The target is an Asn/Gln amidotransferase domain-containing protein from an Actinomycetes bacterium, and the sequence used here may represent just one domain of it. The site is formed mostly by helices and the loops between them, and it mixes glycines and nonpolar side chains with polar and charged groups. The binder is a 93-residue minibinder.

Target sequence: MRSEVVRVLVADRTSVMLFEGAVAAGADPAPAATWITQDVAALRNAAGSDGALTAGHVADIVHLVADGTISGAGAKQALEDAFVSGAAIPEIVDSLQLKQVSDAGALGVFVDQVIDEHPDVVEKFRGGKDGVIGFLVGQLMQKAGGAANPKVAQELLRERLQG

Starting binder: HLTKPQKVNNVGTNADYLKEQIKVLEKEDADEKDKKELKKLYDEFDKLAKEFDKMENKPGFSLYMSDEEYDTLKNYLDQMMATMKKIIDESSN

Modelled complex:
């Protein structure tokens, strides 16, 4: 029997309730268990309390990381805030500005700038050197302050450069 | 302007992306010295980022990156981008 899993389920009702509630809300069980046994447990130990966390908070964290809305580092920050404030994860993500940028309109400005600034790399890409697109994505991410979702940035660059 | 949480997120995302681009550029017809330099820059960046991460994960502290730590890692990202451009310029059409 896996002693760590048994220890989590037996150790306290809060961890069991958070896990069962998060899974009931649609969270993938493996990441939910990881968040509960690692980051949530650390917060509870440091505070000496359960804080204001709910199963809904855990489920939102799992969903937003899985769909690329926030990074793992951003998720930790949102969870720490929610532990104290009890505020909804989407509200915390907005207030701390943790969302990765995936909006095609916002990224389109940077796409145009990168293309204009690197005509030599664009020429190589159009000439069949597909792999050089990674340099253009990297430049776009630098212009967007690193907040750009690189998968979306690449899709937009490919779209714009297809003739 | 980036907030400190945004700085942590952005360095990590950029690093993960560039790690994959190093593998792509290994296939380019370019000077092996420059390919080795790019890999060395990534390895040094990764080592520093892990050291900074250990310090920021101490109990009772949020996940923030100091301005100095951010500038250090950002300088490595800039050097990697410059070396990537050099590799691309060297490669044949």
């Amino acid at each position: 029997m896996r002693s760590e899993v048994v220890r989590v389920l037996v150790a306290d009702r809060t961890s069991v309730m958070l896990f069962e509630g998060a899974v009931a809300a649609g969270a993938d069980p493996a990441p939910a268990a990881t968040w509960i046994t690692q980051d949530v447990a650390a917060l509870r130990n440091a505070a000496g309390s359960d804080g204001a966390l709910t199963a809904g908070h855990v489920a939102d964290i799992v969903h937003l990381v899985a769909d690329g809305t926030i990074s793992g580092a951003g998720a930790k920050q949102a969870l720490e805030d929610a532990f104290v404030s009890g505020a909804a994860i989407p509200e915390i993500v907005d207030s701390l500005q943790l969302k990765q940028v995936s909006d095609a309109g916002a990224l389109g400005v940077f796409v145009d700038q990168v293309i204009d600034e690197h005509p030599d790399v664009v020429e190589k890409f159009r000439g069949g050197k597909d792999g050089v697109i990674g340099f253009l994505v990297g430049q776009l991410m630098q212009k967007a302050g690193g907040a750009a979702n690189p998968k979306v940035a690449q899709e937009l660059l490919r779209e714009r450069l297809q003739g | 302007h980036l907030t400190k949480p945004q700085k942590v997120n952005n360095v990590g995302t950029n690093a993960d992306y560039l790690k994959e681009q190093i593998k792509v550029l290994e296939k380019e017809d370019a000077d092996e010295k420059d390919k080795k330099e790019l890999k060395k820059l990534y390895d040094e960046f990764d080592k520093l980022a892990k050291e900074f991460d250990k310090m920021e994960n101490k109990p009772g502290f949020s996940l923030y990156m100091s301005d100095e730590e951010y500038d250090t890692l950002k300088n490595y990202l800039d050097q990697m981008m410059a070396t990537m451009k050099k590799i691309i310029d060297e490669s044949s059409n």

All structures and binding changes described here come from computation, and none has been measured. Each mutant is made from the baseline, the best design so far, and compared with it.

In the starting complex, the binder's first helix runs from the target's Gln97 and Ser71, past Gly145 and Gly134, to Lys129. Its third helix gathers Met81, Met84, Lys85 and Ile88 around the target's Phe135.

The first mutant, N9D in helix 1, is predicted to bind about as well as the starting design. The binder's Asn9 forms hydrogen bonds with the target's Ser71 and the backbone of Gly74. Aspartate keeps the bond to Ser71, gives up the one to Gly74 and rests against Leu98. The exchange appears to be roughly even, and the baseline keeps its asparagine.

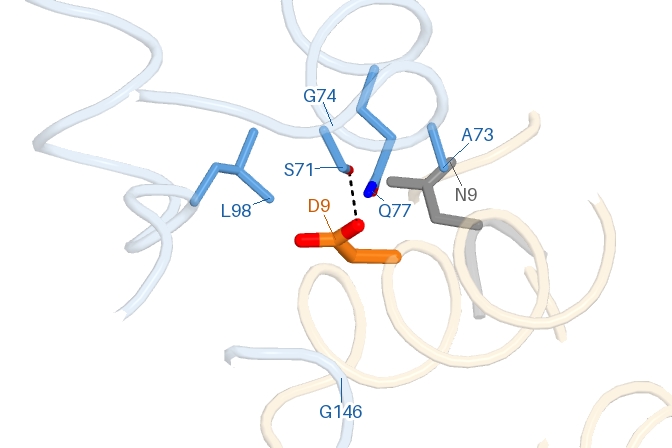
N9D is shown with the old side chain in gray, the new one in orange, and target residues including Ser71, Gly74 and Leu98 in blue. In every panel, a dashed line is a polar contact in that particular model; only those that persist from model to model count as bonds in the text.

With N14M, further along helix 1, the design is predicted to bind far better. Asn14 only grazes the target's Met141 and Gly146, whereas methionine lies against Gly138, Met141 and Gln142. A glycine leaves a hollow on the face of a helix, and a long, flexible, nonpolar side chain plausibly fills this one. Elsewhere, the binder's Phe61 meets the target's Val84, the backbone of Ser62 bonds to Glu80, and Asp78 bonds to Gln142. This mutant becomes the baseline.

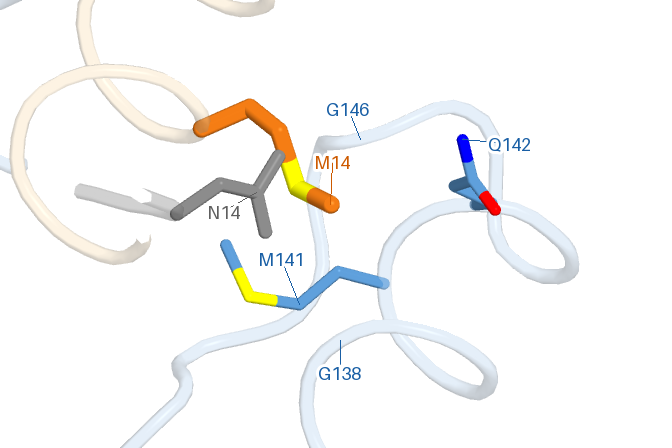
N14M is shown beside the target's Gly138, Met141, Gln142 and Gly146.

K85R, in helix 3, gives a mutant that is predicted to bind far worse. The binder's Lys85 makes a salt bridge with the target's Asp120 and leans on Val121 and Phe135. Arginine preserves all of this and adds a hydrogen bond to His118, so the local contacts do not explain the loss. The binder shifts as a whole, however: its Pro5 and Asn9 lose backbone hydrogen bonds to the target's Gln77, and its Thr13 leaves Ser71. Accommodating the larger guanidinium group may unseat the other end of the interface. Lysine stays.

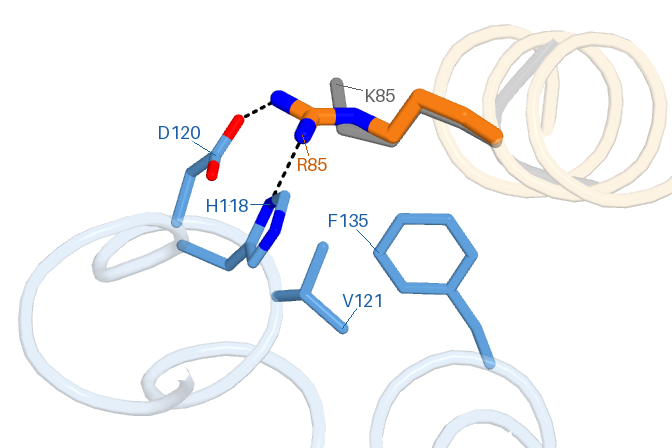
K85R is shown with the target's His118, Asp120, Val121 and Phe135, the old binder superimposed on the new pose.

The mutant M14A is predicted to bind worse. Where methionine spans the target's Gly138, Met141 and Gln142, alanine scarcely reaches Met141, probably leaving the hollow empty. The binder's Tyr17 also loses its hydrogen bond to the target's Gly134, and Phe61 parts from Val84. New contacts from the binder's Pro59 and Leu63 evidently do not compensate, and Met14 is retained.

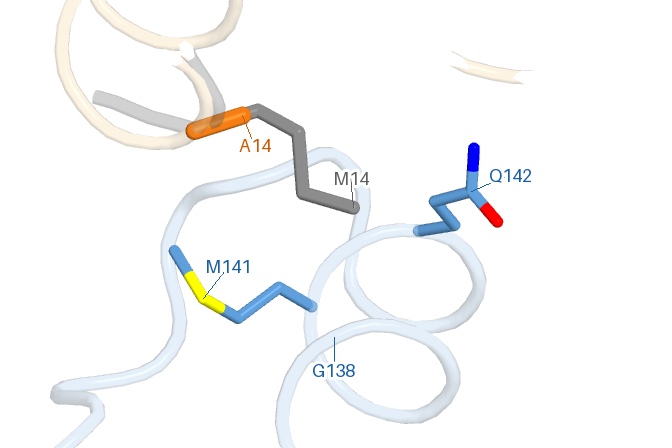
M14A is shown against the target's Gly138, Met141 and Gln142.

After D78E, in helix 3, the design is predicted to bind far worse. The binder's Asp78 forms a hydrogen bond with the target's Gln142, a residue that Met14 also touches. Glutamate carries the same charge one methylene further out, which might spoil a closely fitted arrangement. The mutant cannot be placed reliably on the target, so there are no new contacts with which to check that idea. The edit is dropped.

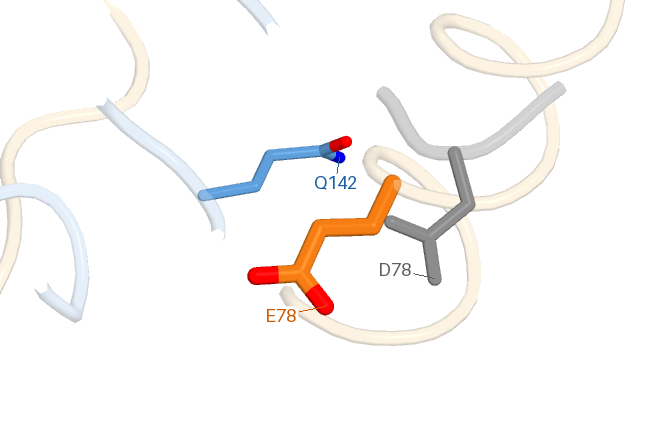
D78E is shown near the target's Gln142, with the mutant overlaid on the earlier design's pose.

The next mutant combines N10D and Y17F in helix 1 and is predicted to bind worse. The binder's Asn10 bonds to the backbone of the target's Gly145, while aspartate merely touches Gly146. Phenylalanine keeps Tyr17's contacts with the target's Gly134, Val137, Gly138 and Met141, but loses Pro150 and the hydrogen bond to the Gly134 backbone. The bond from the binder's Ser62 to Glu80 also disappears. Both edits remove a side-chain hydrogen bond donor, so either could be responsible, and neither is kept.

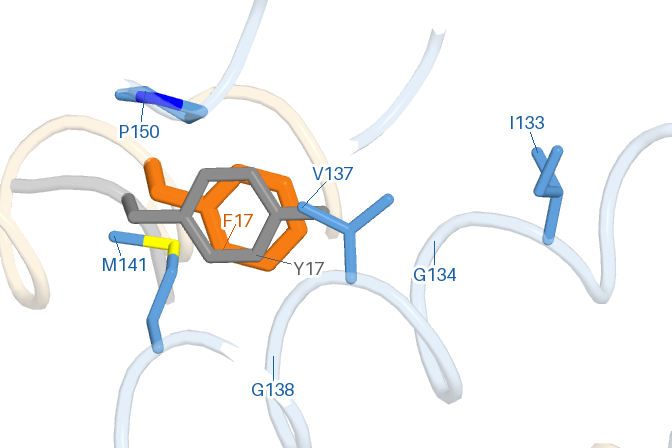
Y17F is shown among target residues including Gly134, Val137, Gly138, Met141 and Pro150.

T3V, in the binder's N-terminal loop, is predicted to bind far worse. Thr3 only brushes the target's Leu96 and Gln97, and valine makes no lasting contact, a difference that seems too small to explain the result. Further away, the binder's Asn9 loses a backbone hydrogen bond to Gln77, and Phe61 leaves the target's Val84. A threonine just ahead of a helix often caps it, so the effect may work through the binder's own structure. The baseline is unchanged.

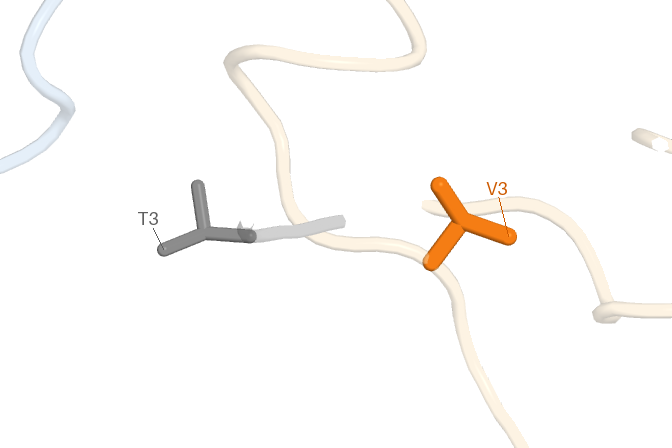
T3V is shown with the old binder superimposed on the new pose and no target residue near enough to draw.

Together, E56S in helix 2 and F61I in the following loop give a mutant that is predicted to bind better. Position 56 has no persistent contact with the target before or after. Phe61 sits against the target's Leu43, Glu80, Phe83 and Val84, whereas isoleucine only skims Glu80, so local packing does not account for the gain.

The explanation may lie in helix 1, where the binder's Thr13 now meets the target's Met141 and Pro150, and Tyr17 switches its hydrogen bond from Gly134 to Gln154, although Glu28 loses its salt bridge with Lys129. A smaller loop residue or the removal of a negative charge might let the binder settle differently, but their effects cannot be separated. Both edits join N14M in the new baseline.

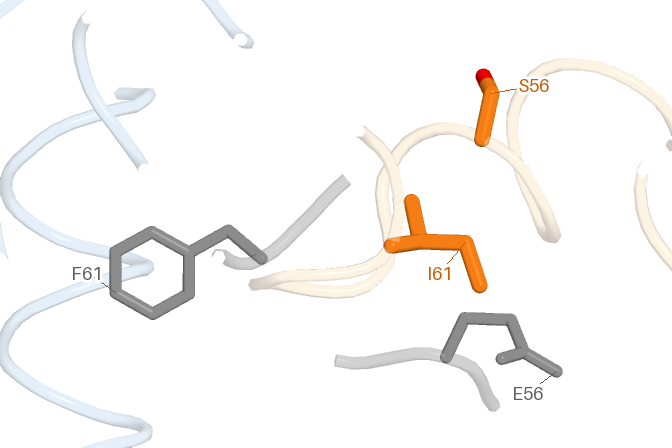
F61I and E56S are shown with the old binder overlaid on the new pose and no target residue within drawing range.

A mutant carrying N10P and K33L is predicted to bind far worse. In the baseline, Asn10 bonds to the backbone of the target's Gly145 and touches Gly146, while the binder's Lys33 lies in a loop with no regular partner on the target. The mutant has no dependable modelled placement. Proline cannot donate a hydrogen bond and tends to distort helices, and leucine puts a nonpolar group where a charge was, but this pair alone cannot show which matters. Both are discarded.

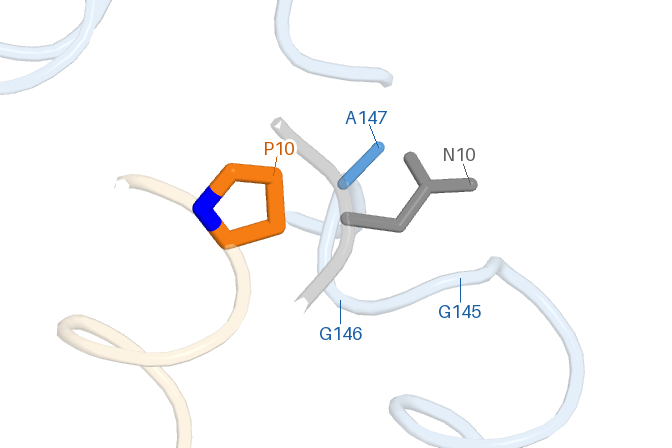
N10P is shown beside the target's Gly145, Gly146 and Ala147.

E32Q leaves predicted binding essentially unchanged. Neither glutamate nor glutamine at this binder loop position keeps in contact with the target, so the charge appears to matter little. The baseline retains Glu32.

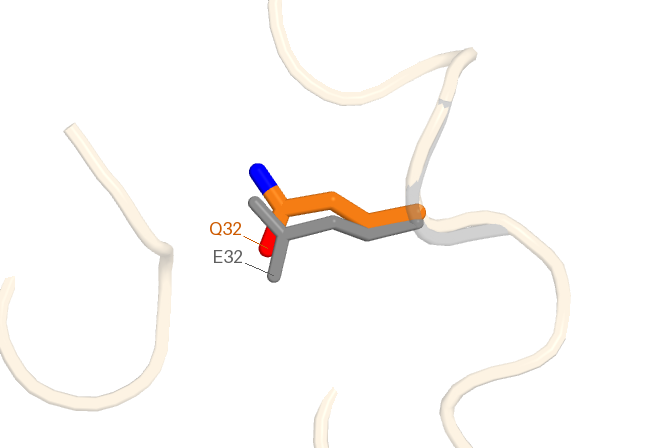
E32Q is shown with no target residue close enough to include.

With M14Q, the design is predicted to bind worse. Glutamine touches the target's Met141 and Gly146 but lacks methionine's contacts with Gly138 and Gln142. The binder's Glu28 regains its salt bridge, while Thr13, Tyr17 and Leu25 lose the target's Pro150, Gln154 and Gly131, respectively. Glutamine is about as long as methionine, so reach alone seems insufficient. Taken with asparagine and alanine, it suggests that this position needs both length and nonpolar character. Methionine stays.

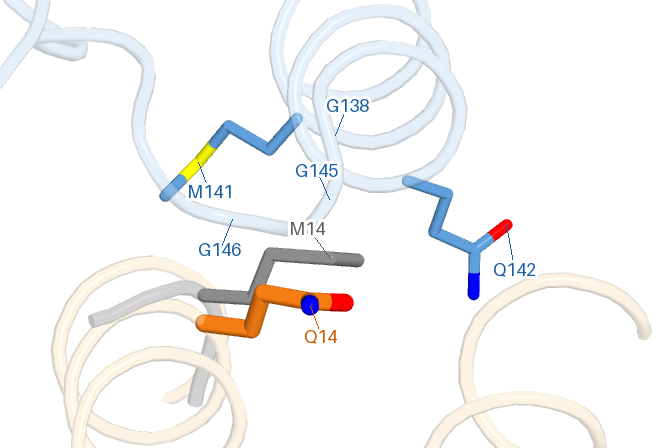
M14Q is shown with the target's Gly138, Met141, Gln142, Gly145 and Gly146.

G60L, in the loop after helix 2, is predicted to bind worse. The binder's Gly60 makes a backbone hydrogen bond to the target's Glu80, and leucine trades it for packing against Leu43 and Glu80. Helix 1 also reverts toward its earlier arrangement: Thr13 leaves the target's Met141 and Pro150, and Tyr17 bonds to Gly134 instead of Gln154. Glycine may permit a loop shape that leucine cannot easily adopt, and it remains in the baseline.

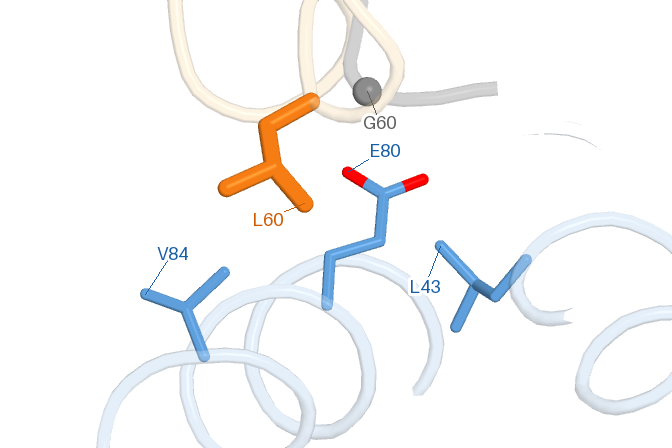
G60L is shown near the target's Leu43, Glu80 and Val84.

On its own, N10P is predicted to bind worse. Proline still touches the target's Gly146, but the hydrogen bond to the Gly145 backbone is gone. Aspartate loses the same bond, which supports a role for the asparagine amide, although proline may also strain the helix. The decline is smaller than with N10P and K33L together, suggesting that K33L adds harm in that pair. Asn10 is kept.

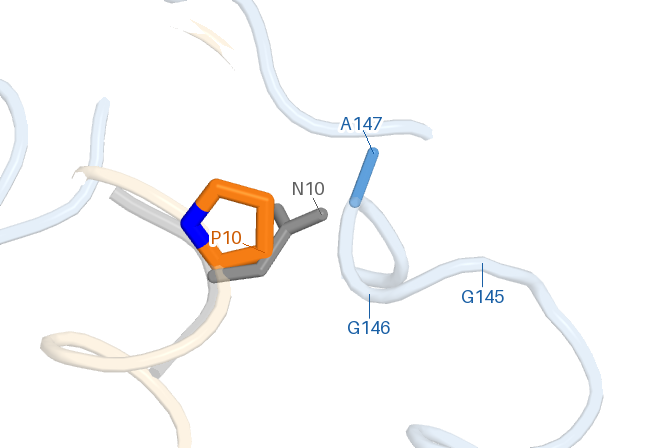
The single edit N10P is shown with the target's Gly145, Gly146 and Ala147.

The mutant D89S, in helix 3, is predicted to bind much as the baseline does. The binder's Asp89 lies close to the target's Asp120, another negative charge. Serine removes that pairing and makes only glancing contact with Lys124. Any repulsion is presumably weak, perhaps because the binder's Lys85 already pairs with Asp120. The edit is not carried forward.

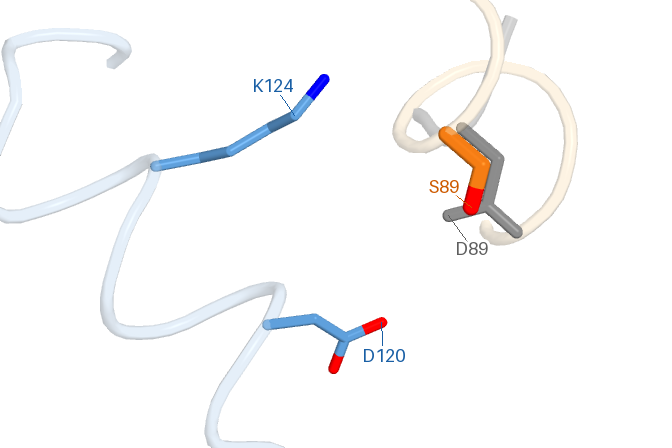
D89S is shown beside the target's Asp120 and Lys124.

L63E yields a mutant that is predicted to bind worse. The binder's loop residue Leu63 makes a backbone hydrogen bond to the target's Glu80 and rests on Glu80 and Asp81. Glutamate hardly touches Glu80, as might be expected of a carboxylate brought up to an acidic patch. The binder's Gln6 gains a hydrogen bond to Gln97, but Thr13 and Tyr17 revert just as they do with G60L. Leucine stays.

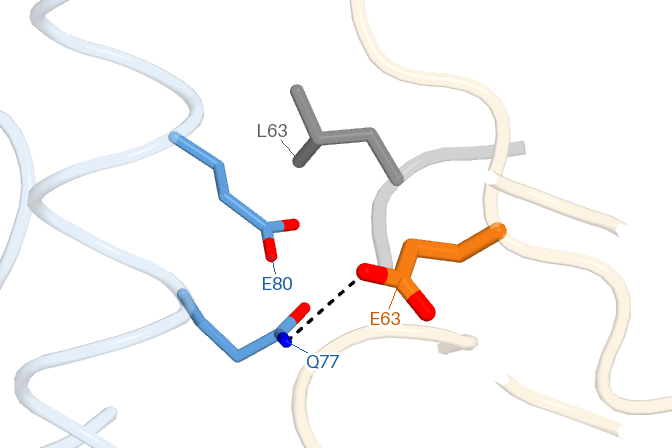
L63E is shown with the target's Gln77 and Glu80, the old binder superimposed on the new pose.

The best design overall carries N14M, E56S and F61I. It is predicted to bind far better than the starting binder, and its interface is modelled with confidence.

Final binder: HLTKPQKVNNVGTMADYLKEQIKVLEKEDADEKDKKELKKLYDEFDKLAKEFDKMSNKPGISLYMSDEEYDTLKNYLDQMMATMKKIIDESSN

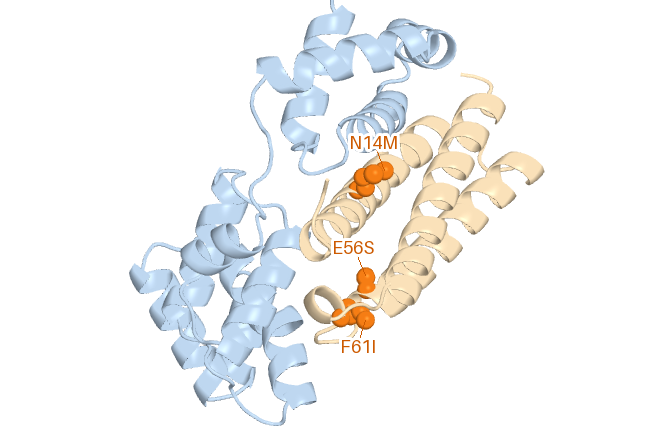
The whole final complex is shown with the target in pale blue, the binder in pale orange, and the side chains that differ from the start as orange spheres.

The predictions favor a binder that covers the target's glycine-rich helix face from Gly134 to Gln142. The clearest preference is for a long, nonpolar side chain at binder position 14, where methionine outperforms short or polar alternatives. Around it, the favored arrangement has the Asn10 amide bonded to the target's Gly145 backbone, Thr13 against Met141 and Pro150, and Tyr17 lying over Gly134 and Val137 while bonding to Gln154.

In helix 3, the binder's nonpolar Met81, Met84 and Ile88 surround the target's Phe135, though no mutant tests them. Aspartate at 78 and lysine at 85 are strongly preferred to their larger relatives of the same charge. At the target's acidic Glu80 and Asp81, the predictions favor a loop that offers backbone hydrogen bonds, with glycine at binder position 60 and uncharged leucine at 63. An aromatic ring at 61 is dispensable, at least alongside Ser56.

The edits to avoid are proline at binder position 10, bulk at 60, negative charge at 63, and valine in place of Thr3, despite that residue's slight contact with the target. The charge changes tried at 9, 32 and 89 make little predicted difference. Across this site, a new local contact appears worthwhile only if the rest of the binder, especially helix 1, stays well seated.